Substitutions in a minibinder against a predicted transcriptional regulator

The target is a predicted transcriptional regulator from Pseudomonadota, or possibly one domain of it: MKNAEQSRCVIGIKGQTPDPDYPVDIWFDSLKSVTNVLSKENQQRLKVIAEQQPQSVTELAALTGRAVSNVSRTLKTLGKYNLVEMLSTKTMLSPKVIHQEFLVAVNNDK

The starting binder is: SSPEEEVEEMEREAEEVEGLAEEIREVRRLFLKFLRGEGVSRETPLALVNRAFAILLSEDDPEPKIEFVERMLERIRRFN

Here is the predicted structure of the unmutated complex.
Amino acid sequence: MKNAEQSRCVIGIKGQTPDPDYPVDIWFDSLKSVTNVLSKENQQRLKVIAEQQPQSVTELAALTGRAVSNVSRTLKTLGKYNLVEMLSTKTMLSPKVIHQEFLVAVNNDK
Amino acid sequence: SSPEEEVEEMEREAEEVEGLAEEIREVRRLFLKFLRGEGVSRETPLALVNRAFAILLSEDDPEPKIEFVERMLERIRRFN
């Protein structure tokens, strides 16, 4: 298991041979899919979540100026890739960022 | 594939992406030096790929650069 305080997420592209010293955290089908999910806009959304710590999807929607349905869909996508998790309390469901910095894993043991 | 053959392929492909931002052109230059055996010790091929990857993620329109970065990844594997 990777260090619990790892600051960078290791990205793997299916079909590539990973570096055994850098276990892949998230697998993507292609580099194109990486750029779609980790778009500049979605990276900004991750930054807003990390810095402003919204306590609900509704609050995040207000902070970003987006409809709640748009934000909810984005959070589902980011959650599918383990970039965000939703933490529940008895009264709220709030997003929390798992990763903000990324590197790609390649085999370099030769 | 020989290292010389890989350099020739990379040079031809880089000409095809002439419109790349200055930052990507610098990464390309350093990567080609590595392929020729002229690379400096401080920037490994992995480090150069990740510089290109970071640039790719910072772009509003990454599409033109995706193929270039994919080819860098592929060529690192061939260096075995």
């Amino acid at each position: 298991m990777k260090n619990a305080e790892q600051s960078r997420c290791v990205i793997g592209i299916k079909g590539q041979t990973p570096d055994p010293d850098y276990p892949v955290d998230i697998w993507f089908d292609s580099l194109k899919s990486v750029t779609n999910v980790l778009s500049k806009e979605n990276q900004q959304r991750l930054k807003v979540i990390a810095e402003q710590q919204p306590q609900s999807v509704t609050e995040l929607a207000a902070l970003t100026g987006r409809a709640v349905s748009n934000v909810s869909r984005t959070l589902k996508t980011l959650g599918k890739y383990n970039l965000v998790e939703m933490l529940s309390t008895k009264t709220m469901l709030s997003p929390k960022v798992i990763h903000q910095e990324f590197l790609v894993a390649v085999n370099n043991d030769k | 594939s020989s290292p010389e053959e890989e350099v020739e392929e990379m040079e031809r492909e880089a000409e095809e992406v002439e419109g790349l931002a200055e930052e990507i052109r610098e990464v390309r230059r350093l990567f080609l030096k590595f392929l020729r055996g002229e690379g400096v010790s401080r920037e490994t091929p992995l480090a150069l790929v990740n510089r290109a990857f970071a640039i790719l993620l910072s772009e509003d329109d990454p599409e033109p650069k995706i193929e270039f970065v994919e080819r860098m990844l592929e060529r690192i594997r061939r260096f075995n």

All structures and binding outcomes here come from computational prediction, and none has been measured.

Step 1. Binder E59 sits in a loop and grazes target K40. Is predicted binding enhanced by E59->R?

Prediction: No, greatly diminished. The variant cannot be placed on the target with confidence. Repulsion from K40 is conceivable, but so faint a contact is weak evidence for it. The starting design remains the running best.

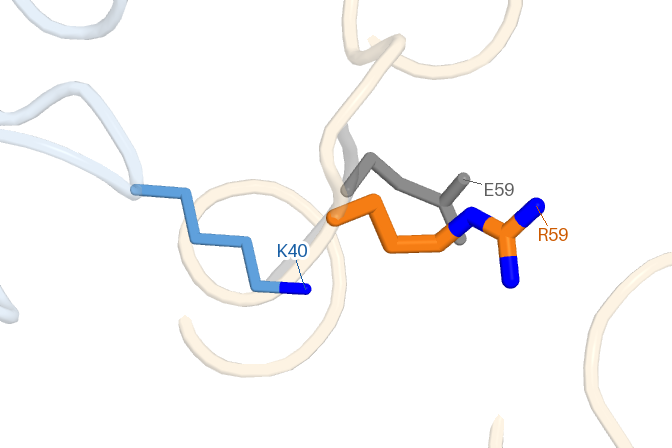
E59->R near target K40, with the old side chain in gray, the new one in orange and target residues in blue. Throughout, dashed lines are the polar contacts of just the one model drawn; the text goes by what most predictions agree on, which may be fewer bonds.

Step 2. Binder N50, in helix 3, rests against target strand residues L103 and V104 and hydrogen-bonds to the V104 backbone. By your best estimate, does N50->S strengthen, weaken or preserve binding?

Prediction: Weakens it sharply, by this estimate. No reliable binding arrangement emerges. Serine can form hydrogen bonds, but is probably too short to reach the strand as asparagine does.

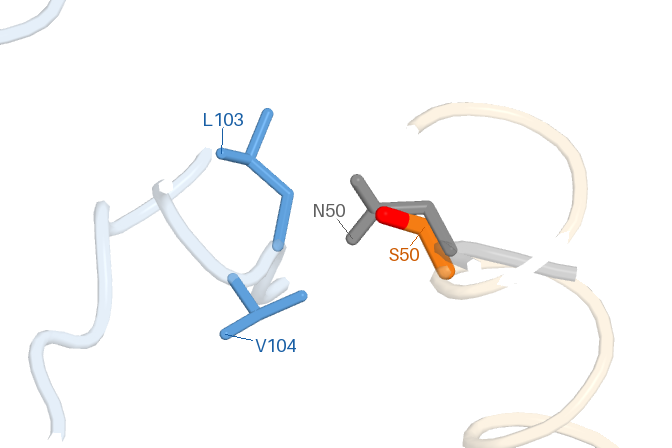
N50->S, laid onto the earlier design's pose, with target L103 and V104.

Step 3. Binder P45, in helix 3, has no lasting contact with the target. Rate P45->K: helps, hurts, or neutral?

Prediction: Helps. K45 brushes target N107, N108 and D109, and the binder shifts position. Binder R42 gains salt bridges to target D19 and D21, and binder L46 settles against target L103. Binder F53 loses target F102 and L103, and binder I66 loses target K32. Removing proline may regularize the helix, and lysine may suit the acidic surroundings. This variant becomes the running best.

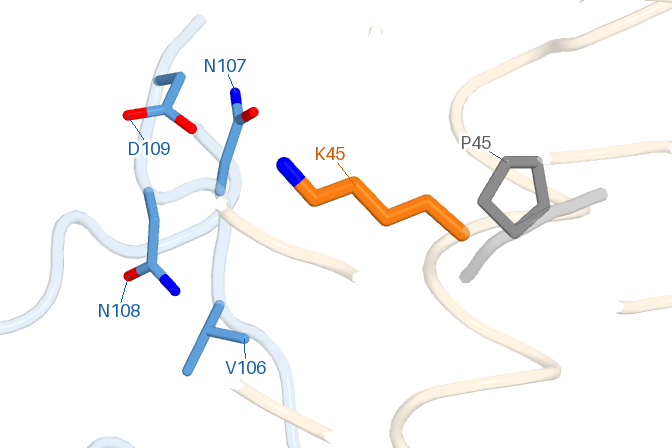
P45->K with target V106, N107, N108 and D109.

Step 4. Binder E59 still makes only glancing contact with target K40. Should I expect E59->M to leave binding intact, or change it?

Prediction: Change it, much for the worse. M59 also just grazes K40, while binder L57 loses target V34 and binder I66 regains target K32. These small changes do not explain so large a drop.

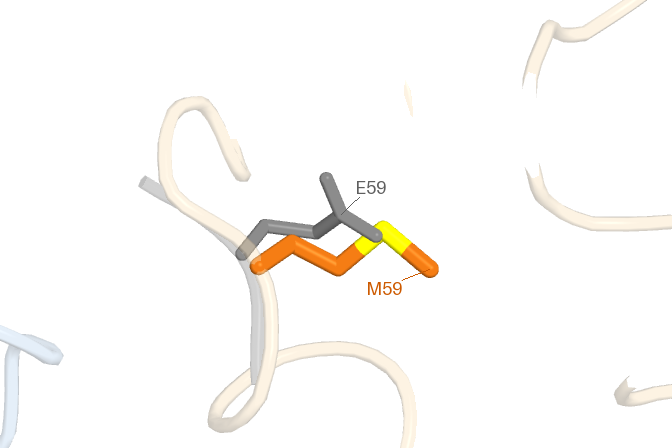
E59->M, with no target residue close enough to be drawn.

Step 5. Binder A52, in helix 3, makes no consistent target contact. Briefly: A52->L and predicted binding?

Prediction: Improves it. L52 also stays off the target, but binder K45 gains a hydrogen bond to target N107, and binder L46 leaves target A105. The benefit is presumably indirect, perhaps from firmer packing within the binder. The running best now carries P45->K + A52->L.

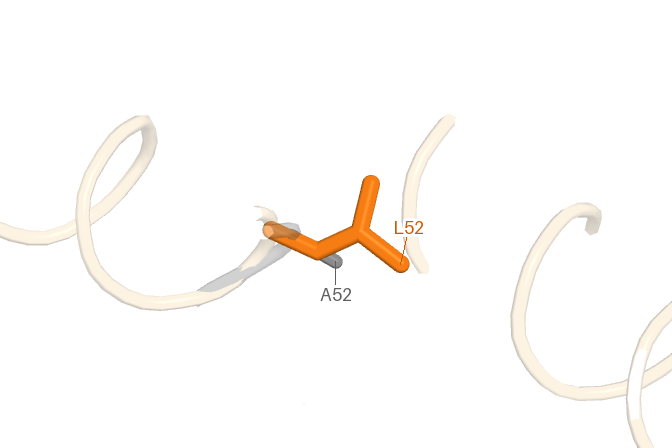
A52->L, with no target residue near enough to show.

Step 6. Binder L73, in helix 4, lightly touches target L31 and N108. Is predicted binding enhanced by L73->I?

Prediction: No, diminished. I73 skims target Q16 and L31. Binder E70 gains contact with L31, but binder K45 loses its hydrogen bond to target N107. Isoleucine is similarly hydrophobic, so the cost may lie in shape: it branches nearer the backbone and fits helices less easily.

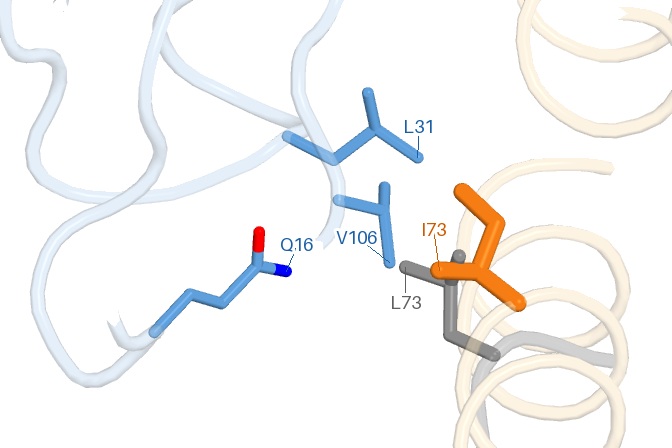
L73->I with target Q16, L31 and V106.

Step 7. The running best has binder L73 at the edge of target L31 and N108. Would you estimate that L73->D strengthens, weakens or preserves binding?

Prediction: Weakens it greatly, by this estimate. The model finds no convincing placement for the binder. Aspartate is charged and a poor helix former, which may disturb both the binder and its fit beside L31. With step 6, this suggests that both hydrophobicity and shape matter here.

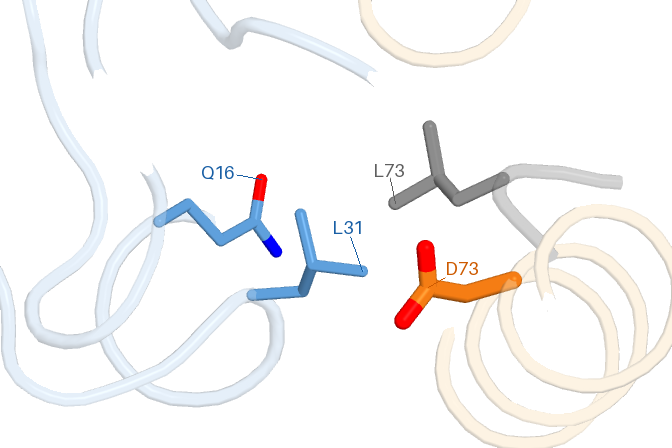
L73->D with target Q16 and L31.

Step 8. Binder L46, in helix 3, lies against target Y22 and L103. Rate L46->M: helps, hurts, or neutral?

Prediction: Neutral. M46 keeps those contacts and also reaches target D19 and A105, while binder K45 trades its hydrogen bond to target N107 for packing against N108. Either flexible hydrophobic side chain seems to serve, and wider contact brings no clear gain. The running best keeps leucine.

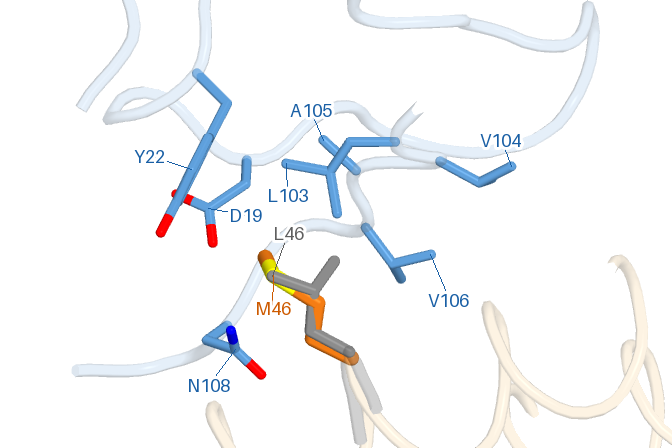
L46->M with target D19, Y22, L103, V104, A105, V106 and N108.

Step 9. Binder N50 now nestles against target V104 and hydrogen-bonds to its backbone. Should I expect N50->Y to leave binding intact, or change it?

Prediction: Change it, greatly for the worse. Y50 loses V104 and only brushes target F102, although binder L46 regains target A105. The ring is probably too bulky, with its hydroxyl too far out to replace the amide.

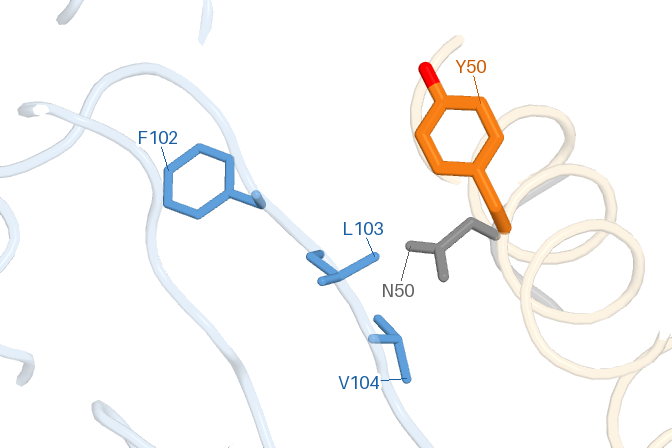
N50->Y with target F102, L103 and V104.

Step 10. The running best again offers binder N50, bonded to the backbone of target V104. Briefly: N50->F and predicted binding?

Prediction: Impairs it severely. F50 merely skims target F102 and L103. Binder K45 and L46 pick up target N108 and A105, respectively, without making up the loss. The strand's side chains are hydrophobic, but its backbone apparently needs a polar partner, which phenylalanine cannot be.

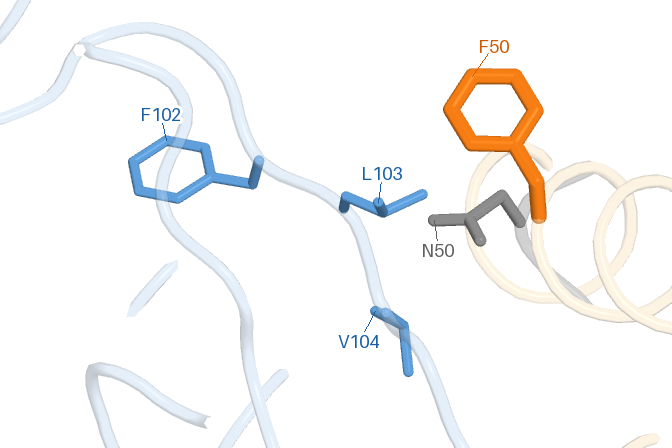
N50->F with target F102, L103 and V104.

Step 11. Binder D60, in a loop, forms a salt bridge with target K40. Is predicted binding enhanced by D60->N?

Prediction: No, essentially unaltered. N60 keeps only a faint contact with K40. The salt bridge seems to contribute little, perhaps because water competes for both charges. D60 stays in the running best.

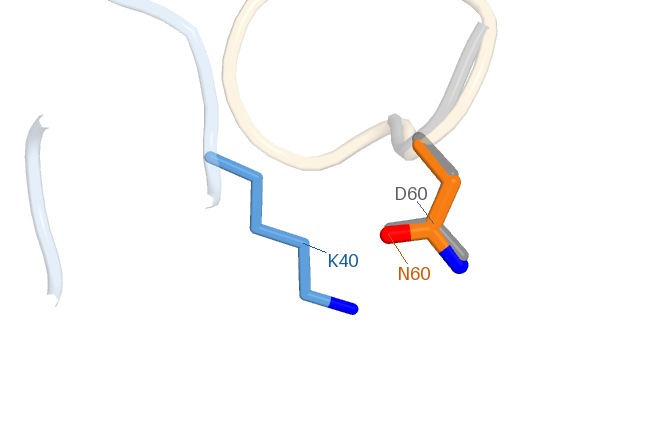
D60->N with target K40.

Step 12. Binder R42, in helix 3, forms salt bridges with target loop residues D19 and D21 and leans on D21. What is your best estimate for R42->Q: does it strengthen, weaken or preserve binding?

Prediction: Preserves it, by this estimate. Q42 hydrogen-bonds to target D19 and N108. Binder L46 gains target A105, and target N107 exchanges its hydrogen bond with binder K45 for a backbone hydrogen bond with binder L73. Neutral polar contacts can apparently stand in for the charged ones. R42 is retained.

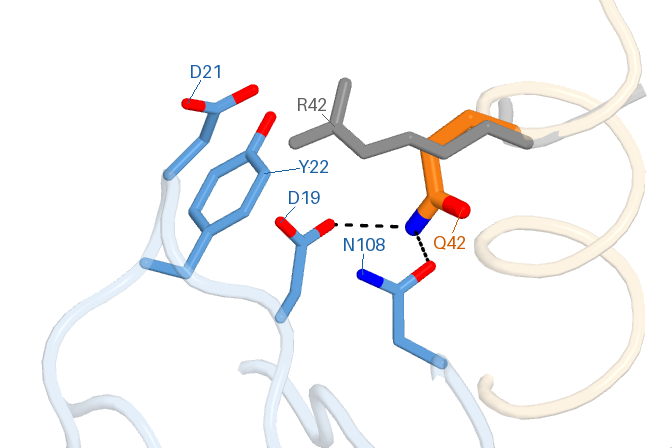
R42->Q with target D19, D21, Y22 and N108.

Step 13. Binder E59 remains in its loop, just within reach of target K40. Rate E59->K: helps, hurts, or neutral?

Prediction: Neutral. K59 likewise grazes K40, and binder I66 gains contact with target T35. Since lysine is tolerated, positive charge alone is unlikely to explain the arginine result in step 1, though that was tried on an earlier design. The running best is unchanged.

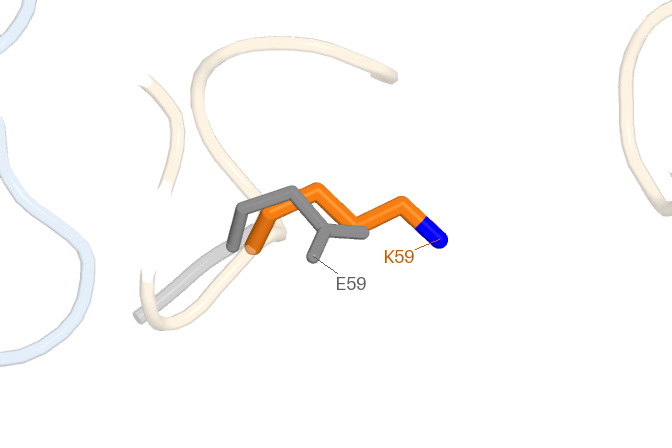
E59->K, with no target residue close enough to be drawn.

Step 14. Binder E59 has only its marginal contact with target K40. Should I expect E59->S to leave binding intact, or change it?

Prediction: Change it, for the better. S59 still only brushes K40. Binder L73 and N80 gain hydrogen bonds with target N107, both involving backbone, while binder K45 loses its bond to N107 and binder L56 and L57 lose target T35. Serine may let the loop settle differently, but neither charge nor size alone accounts for all the results at this position. The running best now carries P45->K + A52->L + E59->S.

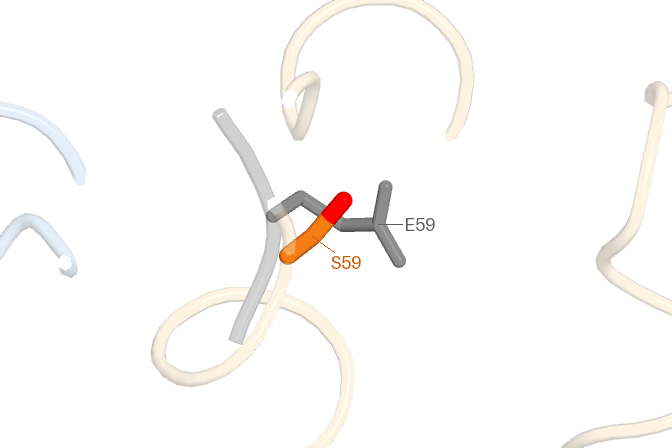
E59->S, with no target residue near enough to show.

Step 15. In this running best, binder N50 still touches target V104 and hydrogen-bonds to its backbone. Briefly: N50->Q and predicted binding?

Prediction: Impairs it, though less drastically than the other substitutions here. Q50 keeps the hydrogen bond and contacts target L103 and V104. Binder K45 loses its hydrogen bond to target N108 but gains a salt bridge to D109, binder L46 leaves L103, and binder L73 loses its bond to target N107. The amide probably supplies the needed chemistry, while the extra length displaces neighboring contacts.

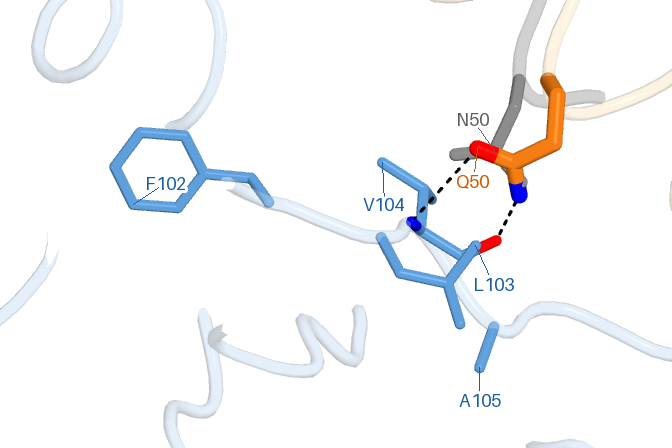
N50->Q with target F102, L103, V104 and A105.

Step 16. Binder P62, in the loop before helix 4, rests on target T35. Is predicted binding enhanced by P62->F?

Prediction: No, diminished. F62 covers target T35 and N36. Binder L57 moves from target V34 to T35 and binder R77 meets target N108, but the hydrogen bonds from binder K45 to N108 and binder L73 to target N107 disappear. Proline's compactness and rigidity may matter more than added surface.

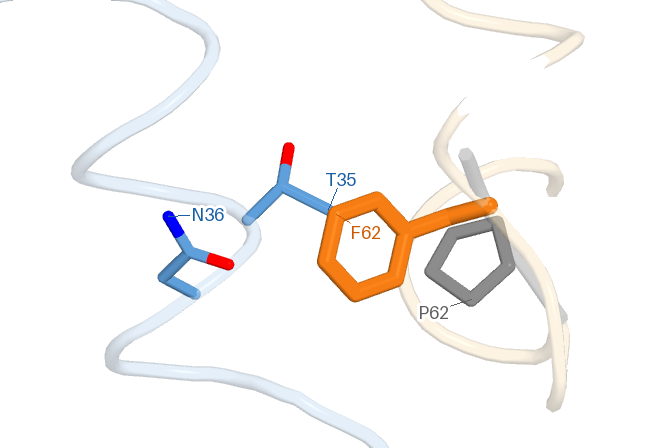
P62->F with target T35 and N36.

Step 17. Binder V49, in helix 3, sits against target V104. By your best estimate, does V49->F strengthen, weaken or preserve binding?

Prediction: Weakens it greatly, by this estimate. F49 contacts target V106 and N108 instead of V104. Despite some new contacts elsewhere, binder L46 loses target L103, binder F53 loses target V34, and binder K45 loses its hydrogen bond to N108. The ring probably cannot fit valine's space and unsettles the helix's packing on the target.

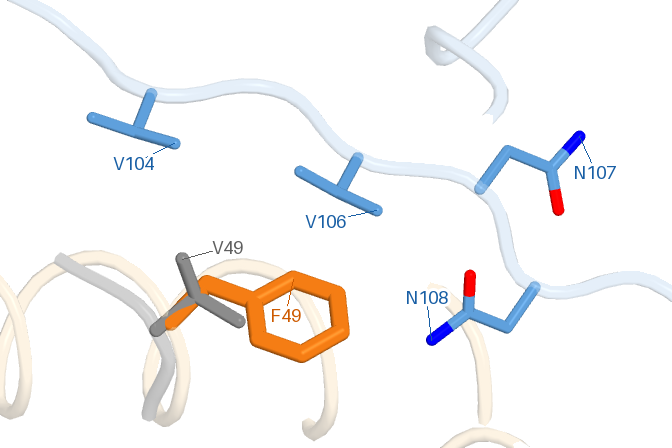
V49->F with target V104, V106, N107 and N108.

The overall best is the design from step 14, carrying P45->K + A52->L + E59->S. It is predicted to bind far better than the start, with a confidently modelled interface: SSPEEEVEEMEREAEEVEGLAEEIREVRRLFLKFLRGEGVSRETKLALVNRLFAILLSSDDPEPKIEFVERMLERIRRFN

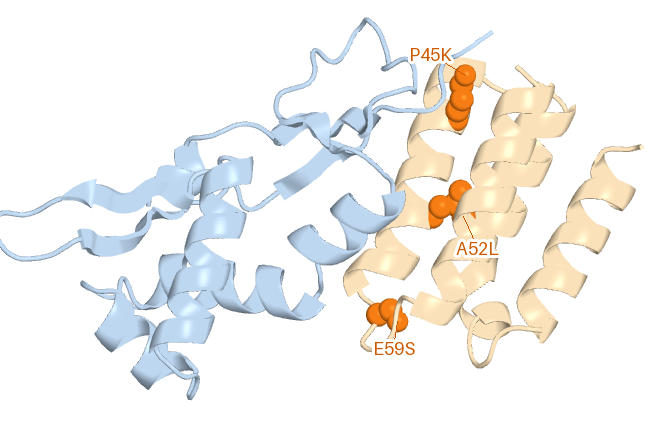
The whole final complex, with the target in pale blue, the binder in pale orange and the side chains that differ from the start as orange spheres.

The predictions favor a close fit between binder helix 3 and the target strand at L103 and V104. Position 50 is best served by asparagine, whose short amide reaches the V104 backbone. Beside it, they favor compact valine at 49, and leucine or methionine at 46 against target Y22 and L103.

The modelled hydrophobic interface continues with binder F53 on target I13, L31, V34 and V104, binder L56, I66 and V69 on target L31, and binder L57 on target V34 and L38. These binder positions were not varied, so their importance is inferred from contacts alone. Proline is preferred to phenylalanine at 62, against target T35, and leucine to the alternatives tried at 73.

At the edges, the predictions favor lysine over proline at 45, where it hydrogen-bonds to target N107 and N108, while binder R77 and N80 also engage the target's tail. The salt bridges from 42 and 60 can each give way to a neutral amide. Leucine at 52 and serine at 59 are favored despite little or no target contact. The predictions argue against aromatic rings at 49, 50 and 62, serine or glutamine at 50, isoleucine or aspartate at 73, and arginine or methionine at 59.